Antibody Fv substitutions against a DUF3052 domain-containing protein

The target was a DUF3052 domain-containing protein from Flavobacteriaceae: MSKTTKKLKLQQYSDIYILNKPESFDDTFKDISYSESIVTTSCVECALVFSQTKDEFINQMLTLFPRLLDHSVVWVFYPNDTSISEISKLHIELDWDFLGDYRLKPTKLIAIDNTWNAMKIKKIHV

The starting Fv, with heavy (HC) and light (LC) chains each numbered sequentially, was: VH: QVQLVQSGAEVKKPGASVKVSCKASGYTFTDLIINWVRQATGQGLEWMGWMIPQNGHTGYAQKFQGRVTMTRNTSISTAYMELSSLRSEDTAVYYCARKLEDDDYDDSNALDVWGQGTTVTVSS VL: QSVLTQPPSVSAAPGQKVTISCSGSSSNIGGYNVYWYQQLPGTAPKLLIYSNNKRPSGIPDRFSGSKSGTSATLGITGLQTGDEADYYCGTSDVRRIGATVFGGGTKLTVL

Modelled complex:
Amino acid sequence: MSKTTKKLKLQQYSDIYILNKPESFDDTFKDISYSESIVTTSCVECALVFSQTKDEFINQMLTLFPRLLDHSVVWVFYPNDTSISEISKLHIELDWDFLGDYRLKPTKLIAIDNTWNAMKIKKIHV
Amino acid sequence: QVQLVQSGAEVKKPGASVKVSCKASGYTFTDLIINWVRQATGQGLEWMGWMIPQNGHTGYAQKFQGRVTMTRNTSISTAYMELSSLRSEDTAVYYCARKLEDDDYDDSNALDVWGQGTTVTVSS
Amino acid sequence: QSVLTQPPSVSAAPGQKVTISCSGSSSNIGGYNVYWYQQLPGTAPKLLIYSNNKRPSGIPDRFSGSKSGTSATLGITGLQTGDEADYYCGTSDVRRIGATVFGGGTKLTVL
């Protein structure tokens, strides 16, 4: 398993969804089984979502939210380069009102490599 | 043994800059986020920002945005915090601290190892 | 003014129990784990409690933590004169991931 797969502890999930993955990550996930579409599934336990803009992030989360379970984990991958990532330009500021509408919260930030970060998002439980 | 060892005390005039170093040992420097926290005499802790050693990405407290720069040199496992346009109210002890290596659900940004602190005095 | 509210001071006799409160909001304590730091005079802060109620290795079990709603509590039993210190609560800030918010600190005096 790759260093990234171990960092995200992906080995604990049988069904992994990776959305909008760039080709630069083809080798990173070659040793795990994953789906690139959630259209035909009602339940997503683990999703990796590549987003470069706020609009991409919001649209992906709107599609993903109805499929999340109480224990589901979402990792948002975004580039560190502020010329191509609005998430980085906003200093990783989340729109709390948007995430709150779907009972989601950021819980963890890690570096993937010199270019990419990942942000862990989980459901809020009250 | 995990340690963060900081550079020595600094005395500066208003308008100058200061750069504090923080050398890590006993763990893989690029694995954990470094935070900077300051404390004026007789006052509480004030978070300044974080820096990811692996890629140099930073997040600064709004109060310090535009005056603070946090960097690192991974070849010597050292983090840096530079504060510019110093004022008398910047007189404080400056700490580096690393984020706890913890994989708990809903975990926080607890700081488990702290440097010894660097006193910066700004006086005319 | 600090985002998290703590009493400025508390006191108790040796051998007694004391609690220190930390009050926040739904955007911080309500959604994130709480941690506590002890700062002995002239020293750097030391992590005392993390994940609301867990102790790092080397912290005696007379130190305890709890969280309910938007509030957290540090408990110290069997007070010793060496427990005289400033105590800070901390948590995450939803508006900036990785950010730390601190309470204003509580000075504990052991009479």

All structures and binding effects described here were predicted by computation, and none was measured.

The first trial made HC p.Asn55Ile in CDR-H2. The asparagine had hydrogen-bonded to the target's Asp113 backbone and to Asn117, while resting against Asn114. Predicted binding was far weaker, and the starting design remained the parent. No reliable pose emerged for the variant, but isoleucine's inability to form side-chain hydrogen bonds was a likely cause.

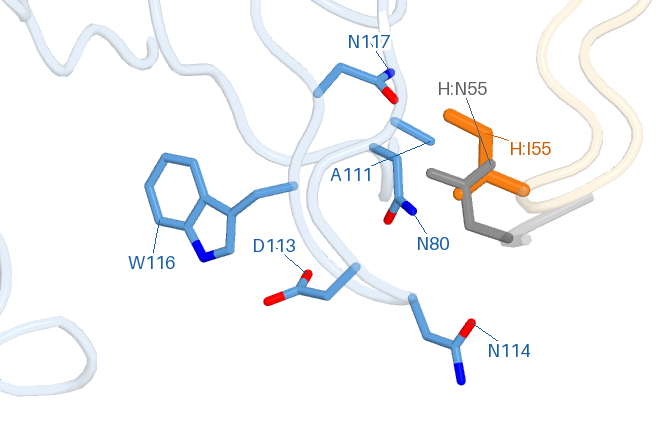
HC p.Asn55Ile is shown with the old side chain gray, the new one orange, and target residues, including Asp113, Asn114 and Asn117, blue. In every panel, a dashed line is a polar contact in that particular model; the text goes by what most predictions agree on, which may be fewer bonds.

Trial 2 made LC p.Gly31Leu in CDR-L1, where the glycine backbone had hydrogen-bonded to target Lys105. Predicted affinity increased, and this variant became the parent. Leucine kept the bond and reached target Ile124, while HC His57 gained contact with target Asn117. The added hydrophobic packing probably helped.

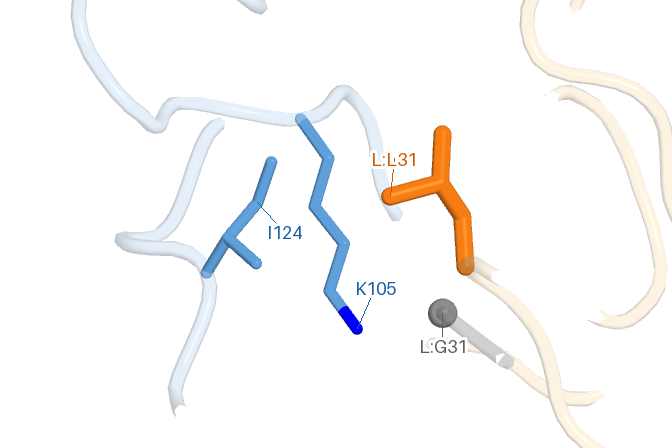
LC p.Gly31Leu is shown with target Lys105 and Ile124.

Trial 3, HC p.His57Gln, replaced a CDR-H2 histidine that lay against target Asn80 and Asn117 and hydrogen-bonded to the latter. The substitution was predicted to be harmless but offered no gain, so the parent stayed. Glutamine preserved the Asn80 contact and the hydrogen bond, suggesting that either polar side chain could serve.

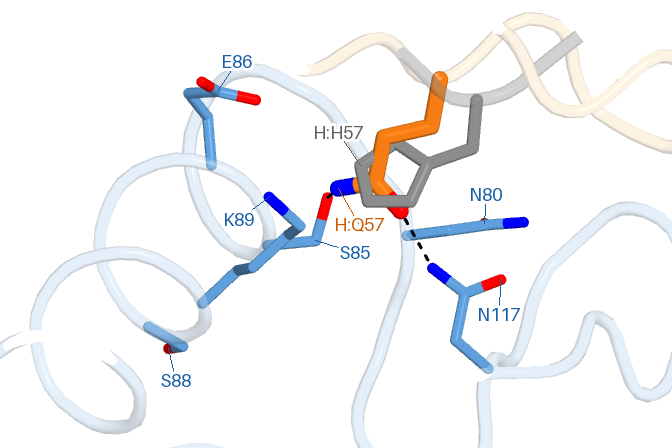
HC p.His57Gln is shown with target residues including Asn80 and Asn117.

In trial 4, HC p.Asp106Glu lengthened a CDR-H3 side chain that formed salt bridges with target Lys120 and Lys122. Predicted binding was about the same, and the parent was kept. Glutamate only grazed target Lys105, Thr107 and Lys122. The contacts did not explain why losing the bridges cost so little.

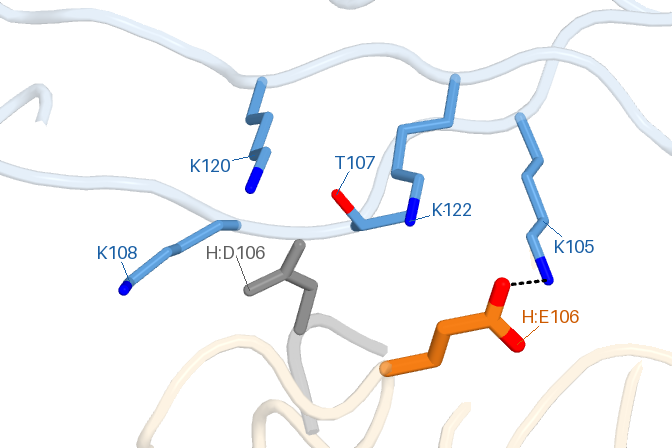
HC p.Asp106Glu appears with target residues including Lys105, Lys120 and Lys122.

Trial 5 made LC p.Ile97Phe in CDR-L3, where isoleucine had touched target Trp96, Pro106, Leu109 and Met119. The substitution was predicted to be helpful and was carried forward. Phenylalanine lay across target Pro106, Thr107, Lys108 and Met119, and HC Asp103 exchanged its salt bridge with target Lys9 for a backbone hydrogen bond. The broad ring probably covered this strand surface better than a branched side chain could.

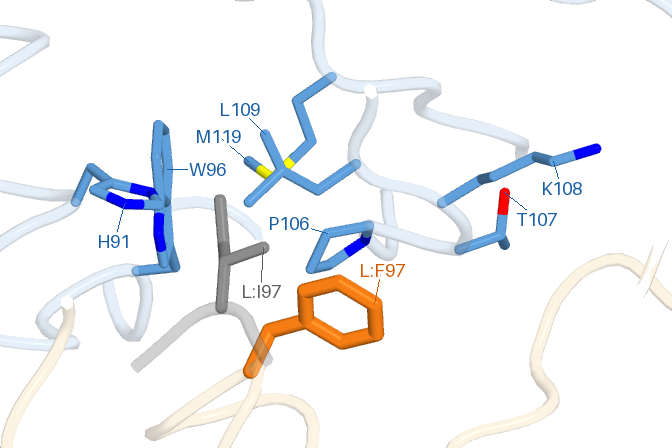
LC p.Ile97Phe appears with target residues including Pro106, Thr107, Lys108 and Met119.

Trial 6, LC p.Val94Leu, enlarged a CDR-L3 valine that rested against target Lys105. Predicted affinity hardly changed, and the parent kept valine. Leucine touched the same lysine, so its extra carbon apparently found nothing useful to bury.

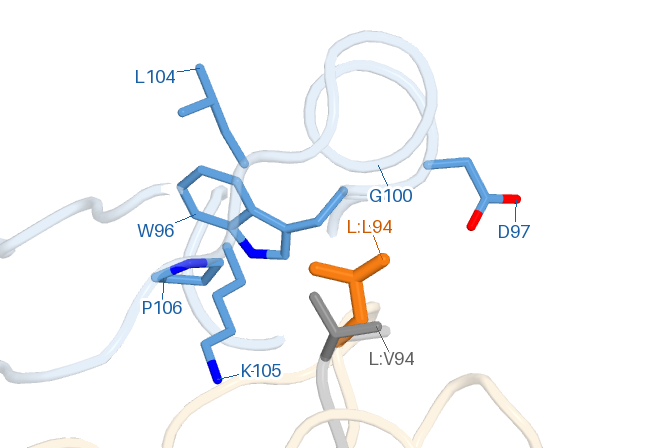
LC p.Val94Leu is shown with target residues including Trp96, Lys105 and Pro106.

Trial 7 applied HC p.Asn55Ile to the current parent, whose asparagine still bonded to the target's Asp113 backbone and Asn117 and touched Asn114. Predicted affinity decreased sharply, and the substitution was dropped. Isoleucine packed only against target Ala111. Elsewhere, HC Trp47 and LC Arg96 lost contact with target Leu94, as did LC Val94 with target Lys105. A hydrophobic contact seemed a poor replacement for hydrogen bonds at this polar site.

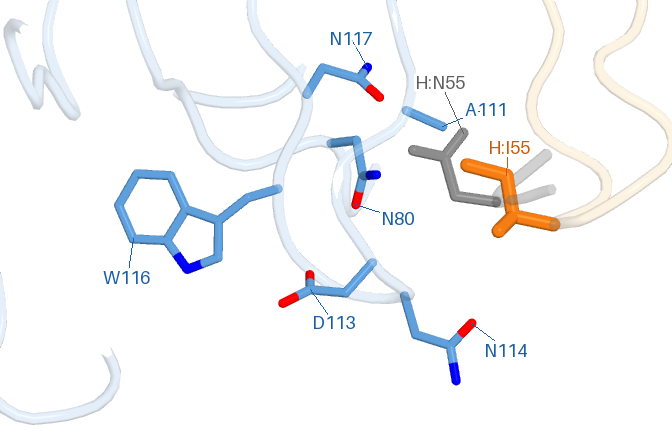
HC p.Asn55Ile appears with target residues including Ala111, Asp113 and Asn117.

In trial 8, LC p.Tyr32Leu replaced a CDR-L1 tyrosine that leaned on target Lys105 and hydrogen-bonded to the Pro106 backbone. Predicted binding was weaker, so tyrosine stayed. Leucine scarcely reached Lys105, and although packing elsewhere was both gained and lost, the simplest reading was that it lacked the length and hydroxyl needed to bond to the strand.

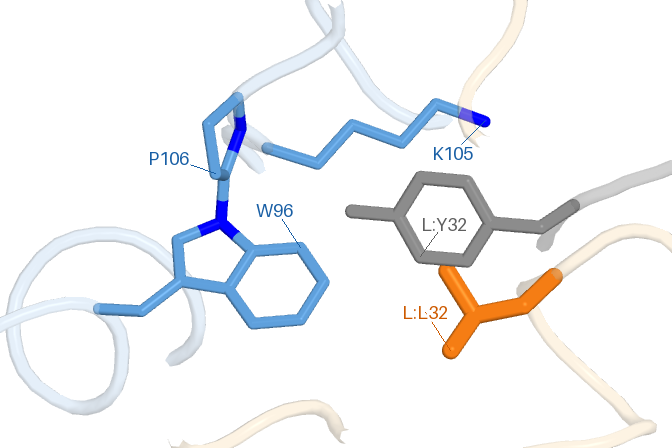
LC p.Tyr32Leu is shown with target Trp96, Lys105 and Pro106.

Trial 9 made LC p.Phe97Asn, replacing the ring that covered target Pro106, Thr107, Lys108 and Met119. This was predicted to be harmful and was not kept. The binder shifted its pose, and asparagine met target Leu94 instead. A small polar amide probably could not cover the largely nonpolar patch around the proline and methionine.

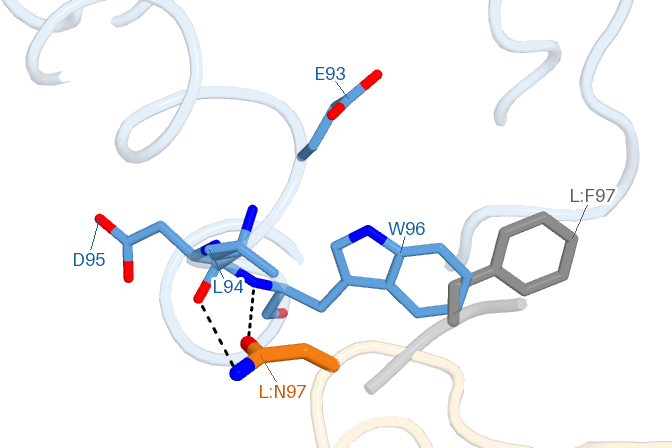
LC p.Phe97Asn is shown with target Glu93, Leu94, Asp95 and Trp96, with the old binder laid onto the new pose.

Trial 10, HC p.Asp107His, changed a CDR-H3 aspartate that only brushed target Thr107. Predicted affinity decreased, leaving the parent in place. Histidine packed against Thr107, but HC Asp106 traded its salt bridge with target Lys120 for one with Lys105, and HC Asp103 lost its backbone bond to target Lys9. Removing a negative charge near several target lysines may have outweighed the new packing.

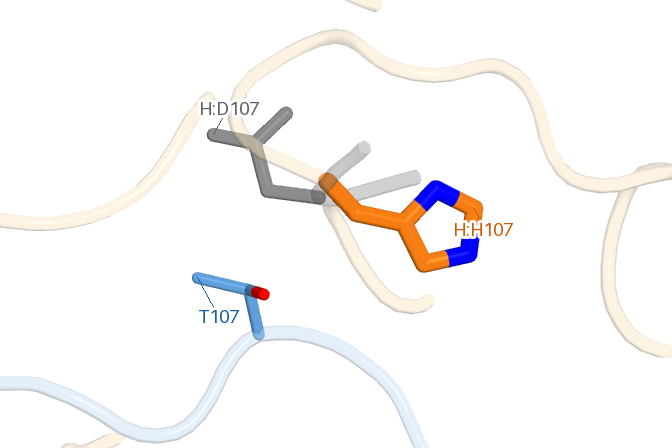
HC p.Asp107His appears with target Thr107.

In trial 11, LC p.Arg95Asn replaced a CDR-L3 arginine that shared a backbone-to-backbone hydrogen bond with target Trp96 and lay against Asp97. The variant had weaker predicted binding and was set aside. Asparagine made only glancing contact with the target from Leu94 to Asp97. Arginine's reach and positive charge probably suited this acidic stretch better.

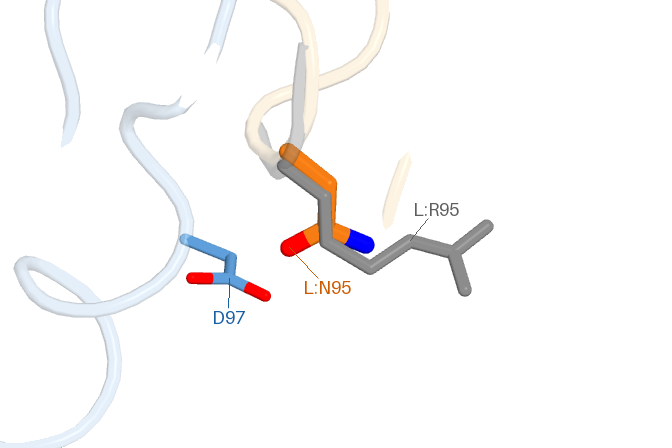
LC p.Arg95Asn is shown with target Asp97.

Trial 12 made HC p.Asn55Thr, at the asparagine that bonded to target Asp113 and Asn117 and touched Asn114. The substitution was predicted to be harmful, and the parent stood. Threonine retained the Asn114 contact and made a backbone hydrogen bond to target Asn80, but lost the original bonds. Its polarity may explain why it cost less than isoleucine, though the site seemed to need the geometry of asparagine's amide.

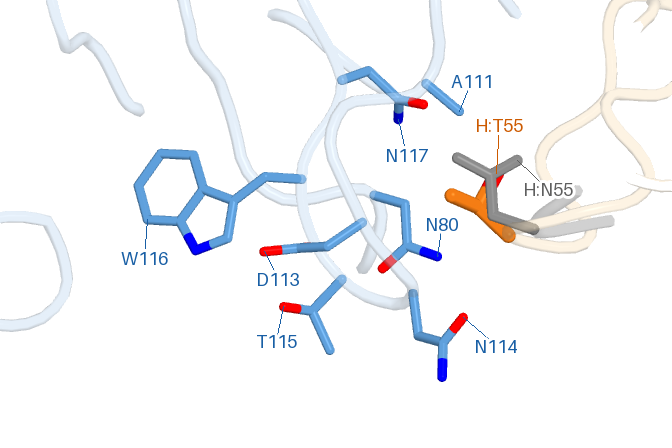
HC p.Asn55Thr appears with target residues including Asn80, Asp113, Asn114 and Asn117.

Trial 13, HC p.Gly59Met, added a side chain in CDR-H2, where glycine had skimmed target His91, Ile92 and Leu94. Predicted binding was essentially unchanged, and glycine stayed. Methionine settled against Ile92, but contacts lost elsewhere, including HC Trp47 with target Leu94 and HC Ile52 with target Leu109, may have offset that gain.

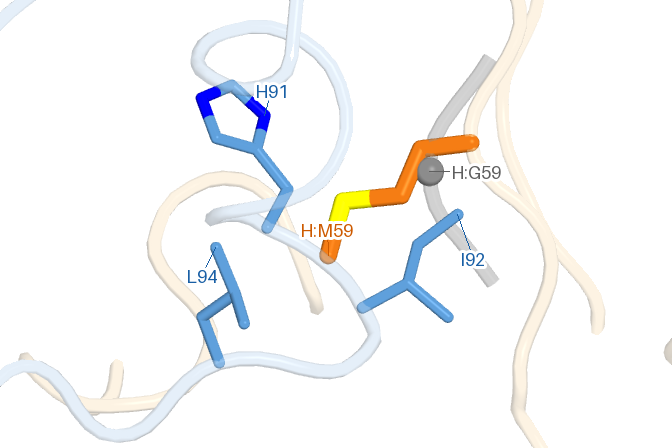
HC p.Gly59Met is shown with target His91, Ile92 and Leu94.

Trial 14 made HC p.Asp107Tyr, at the aspartate lying loosely beside target Thr107. Predicted affinity decreased, and the parent was retained. Tyrosine hardly engaged Thr107 either. HC His57 gained contacts with target Tyr78, but the bonds to target Lys9 and Lys120 were lost, as in trial 10. Both results suggested that exchanging this small acid for a ring disturbed CDR-H3.

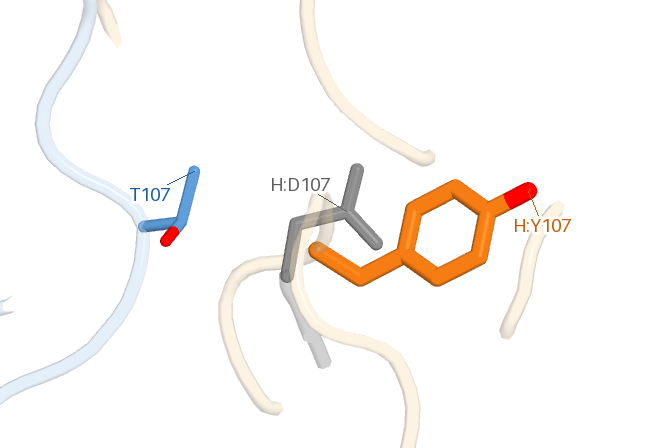
HC p.Asp107Tyr appears with target Thr107.

In trial 15, HC p.Trp50Val replaced a CDR-H2 tryptophan that packed against target His91, Leu94 and Leu109. Predicted binding was stronger, and the variant became the parent. Valine itself only grazed target Ile92, and some packing elsewhere was lost. However, HC Ile52 now met Ile92, HC His57 hydrogen-bonded to target Asn117, and the backbone of framework HC Tyr60 bonded to target Glu93. Removing bulk probably let these neighbours settle closer.

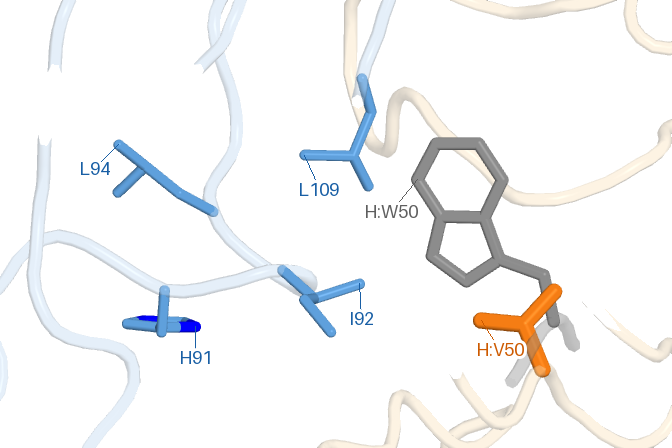
HC p.Trp50Val is shown with target His91, Ile92, Leu94 and Leu109.

Trial 16 made LC p.Phe97Ile, where the ring still covered target Pro106, Thr107, Lys108 and Met119. Predicted affinity decreased greatly, so phenylalanine stayed. Isoleucine touched target Trp96, Pro106 and Met119 but missed Thr107 and Lys108. HC Asp106 lost its packing and HC Asp107 its backbone bond with target Thr107, while HC Ile33 parted from target Leu109. The ring thus seemed to help seat both chains against this strand.

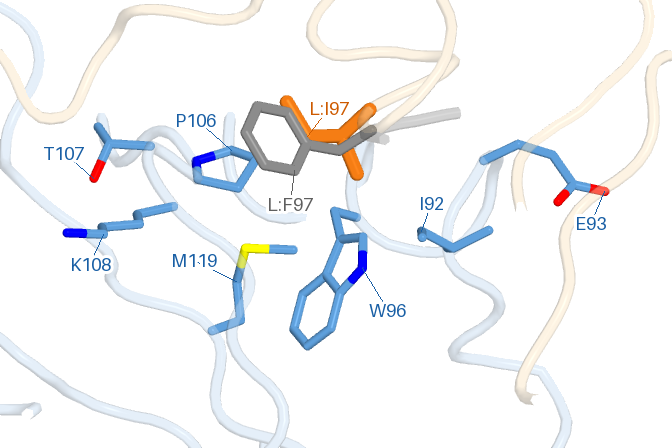
LC p.Phe97Ile appears with target residues including Trp96, Pro106, Thr107, Lys108 and Met119.

The best design came from trial 15 and combined LC p.Gly31Leu, LC p.Ile97Phe and HC p.Trp50Val. Its interface was confidently modelled, and its predicted binding was far stronger than that of the starting design.

Its sequence was: VH: QVQLVQSGAEVKKPGASVKVSCKASGYTFTDLIINWVRQATGQGLEWMGVMIPQNGHTGYAQKFQGRVTMTRNTSISTAYMELSSLRSEDTAVYYCARKLEDDDYDDSNALDVWGQGTTVTVSS VL: QSVLTQPPSVSAAPGQKVTISCSGSSSNIGLYNVYWYQQLPGTAPKLLIYSNNKRPSGIPDRFSGSKSGTSATLGITGLQTGDEADYYCGTSDVRRFGATVFGGGTKLTVL

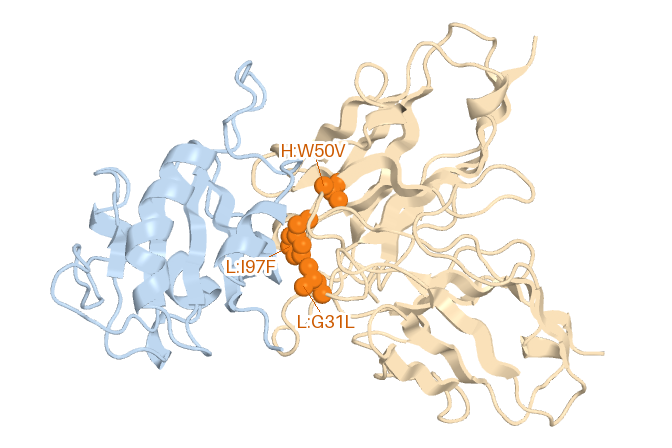
The whole final complex is shown with the target pale blue, the binder pale orange, and side chains that differ from the start as orange spheres.

Overall, the predictions favored a binder that covered the target strand from Lys105 to Leu109 and hydrogen-bonded around Asp113 and Asn117. Along the strand, they favored an aromatic ring at LC position 97, a tyrosine at LC 32 to reach the backbone, and a hydrophobic leucine at LC 31 to meet nearby target Ile124. At the polar site, they favored asparagine at HC 55. Complementary charge also appeared useful, with HC Asp107 near the target's lysines and LC Arg95 near its aspartates. At HC 50, compact valine was preferred to tryptophan.

The predictions tolerated glutamine at HC 57, methionine at HC 59, glutamate at HC 106 and leucine at LC 94, without rewarding them. They argued against isoleucine or threonine at HC 55, rings at HC 107, and the smaller side chains tried at LC 32, 95 and 97.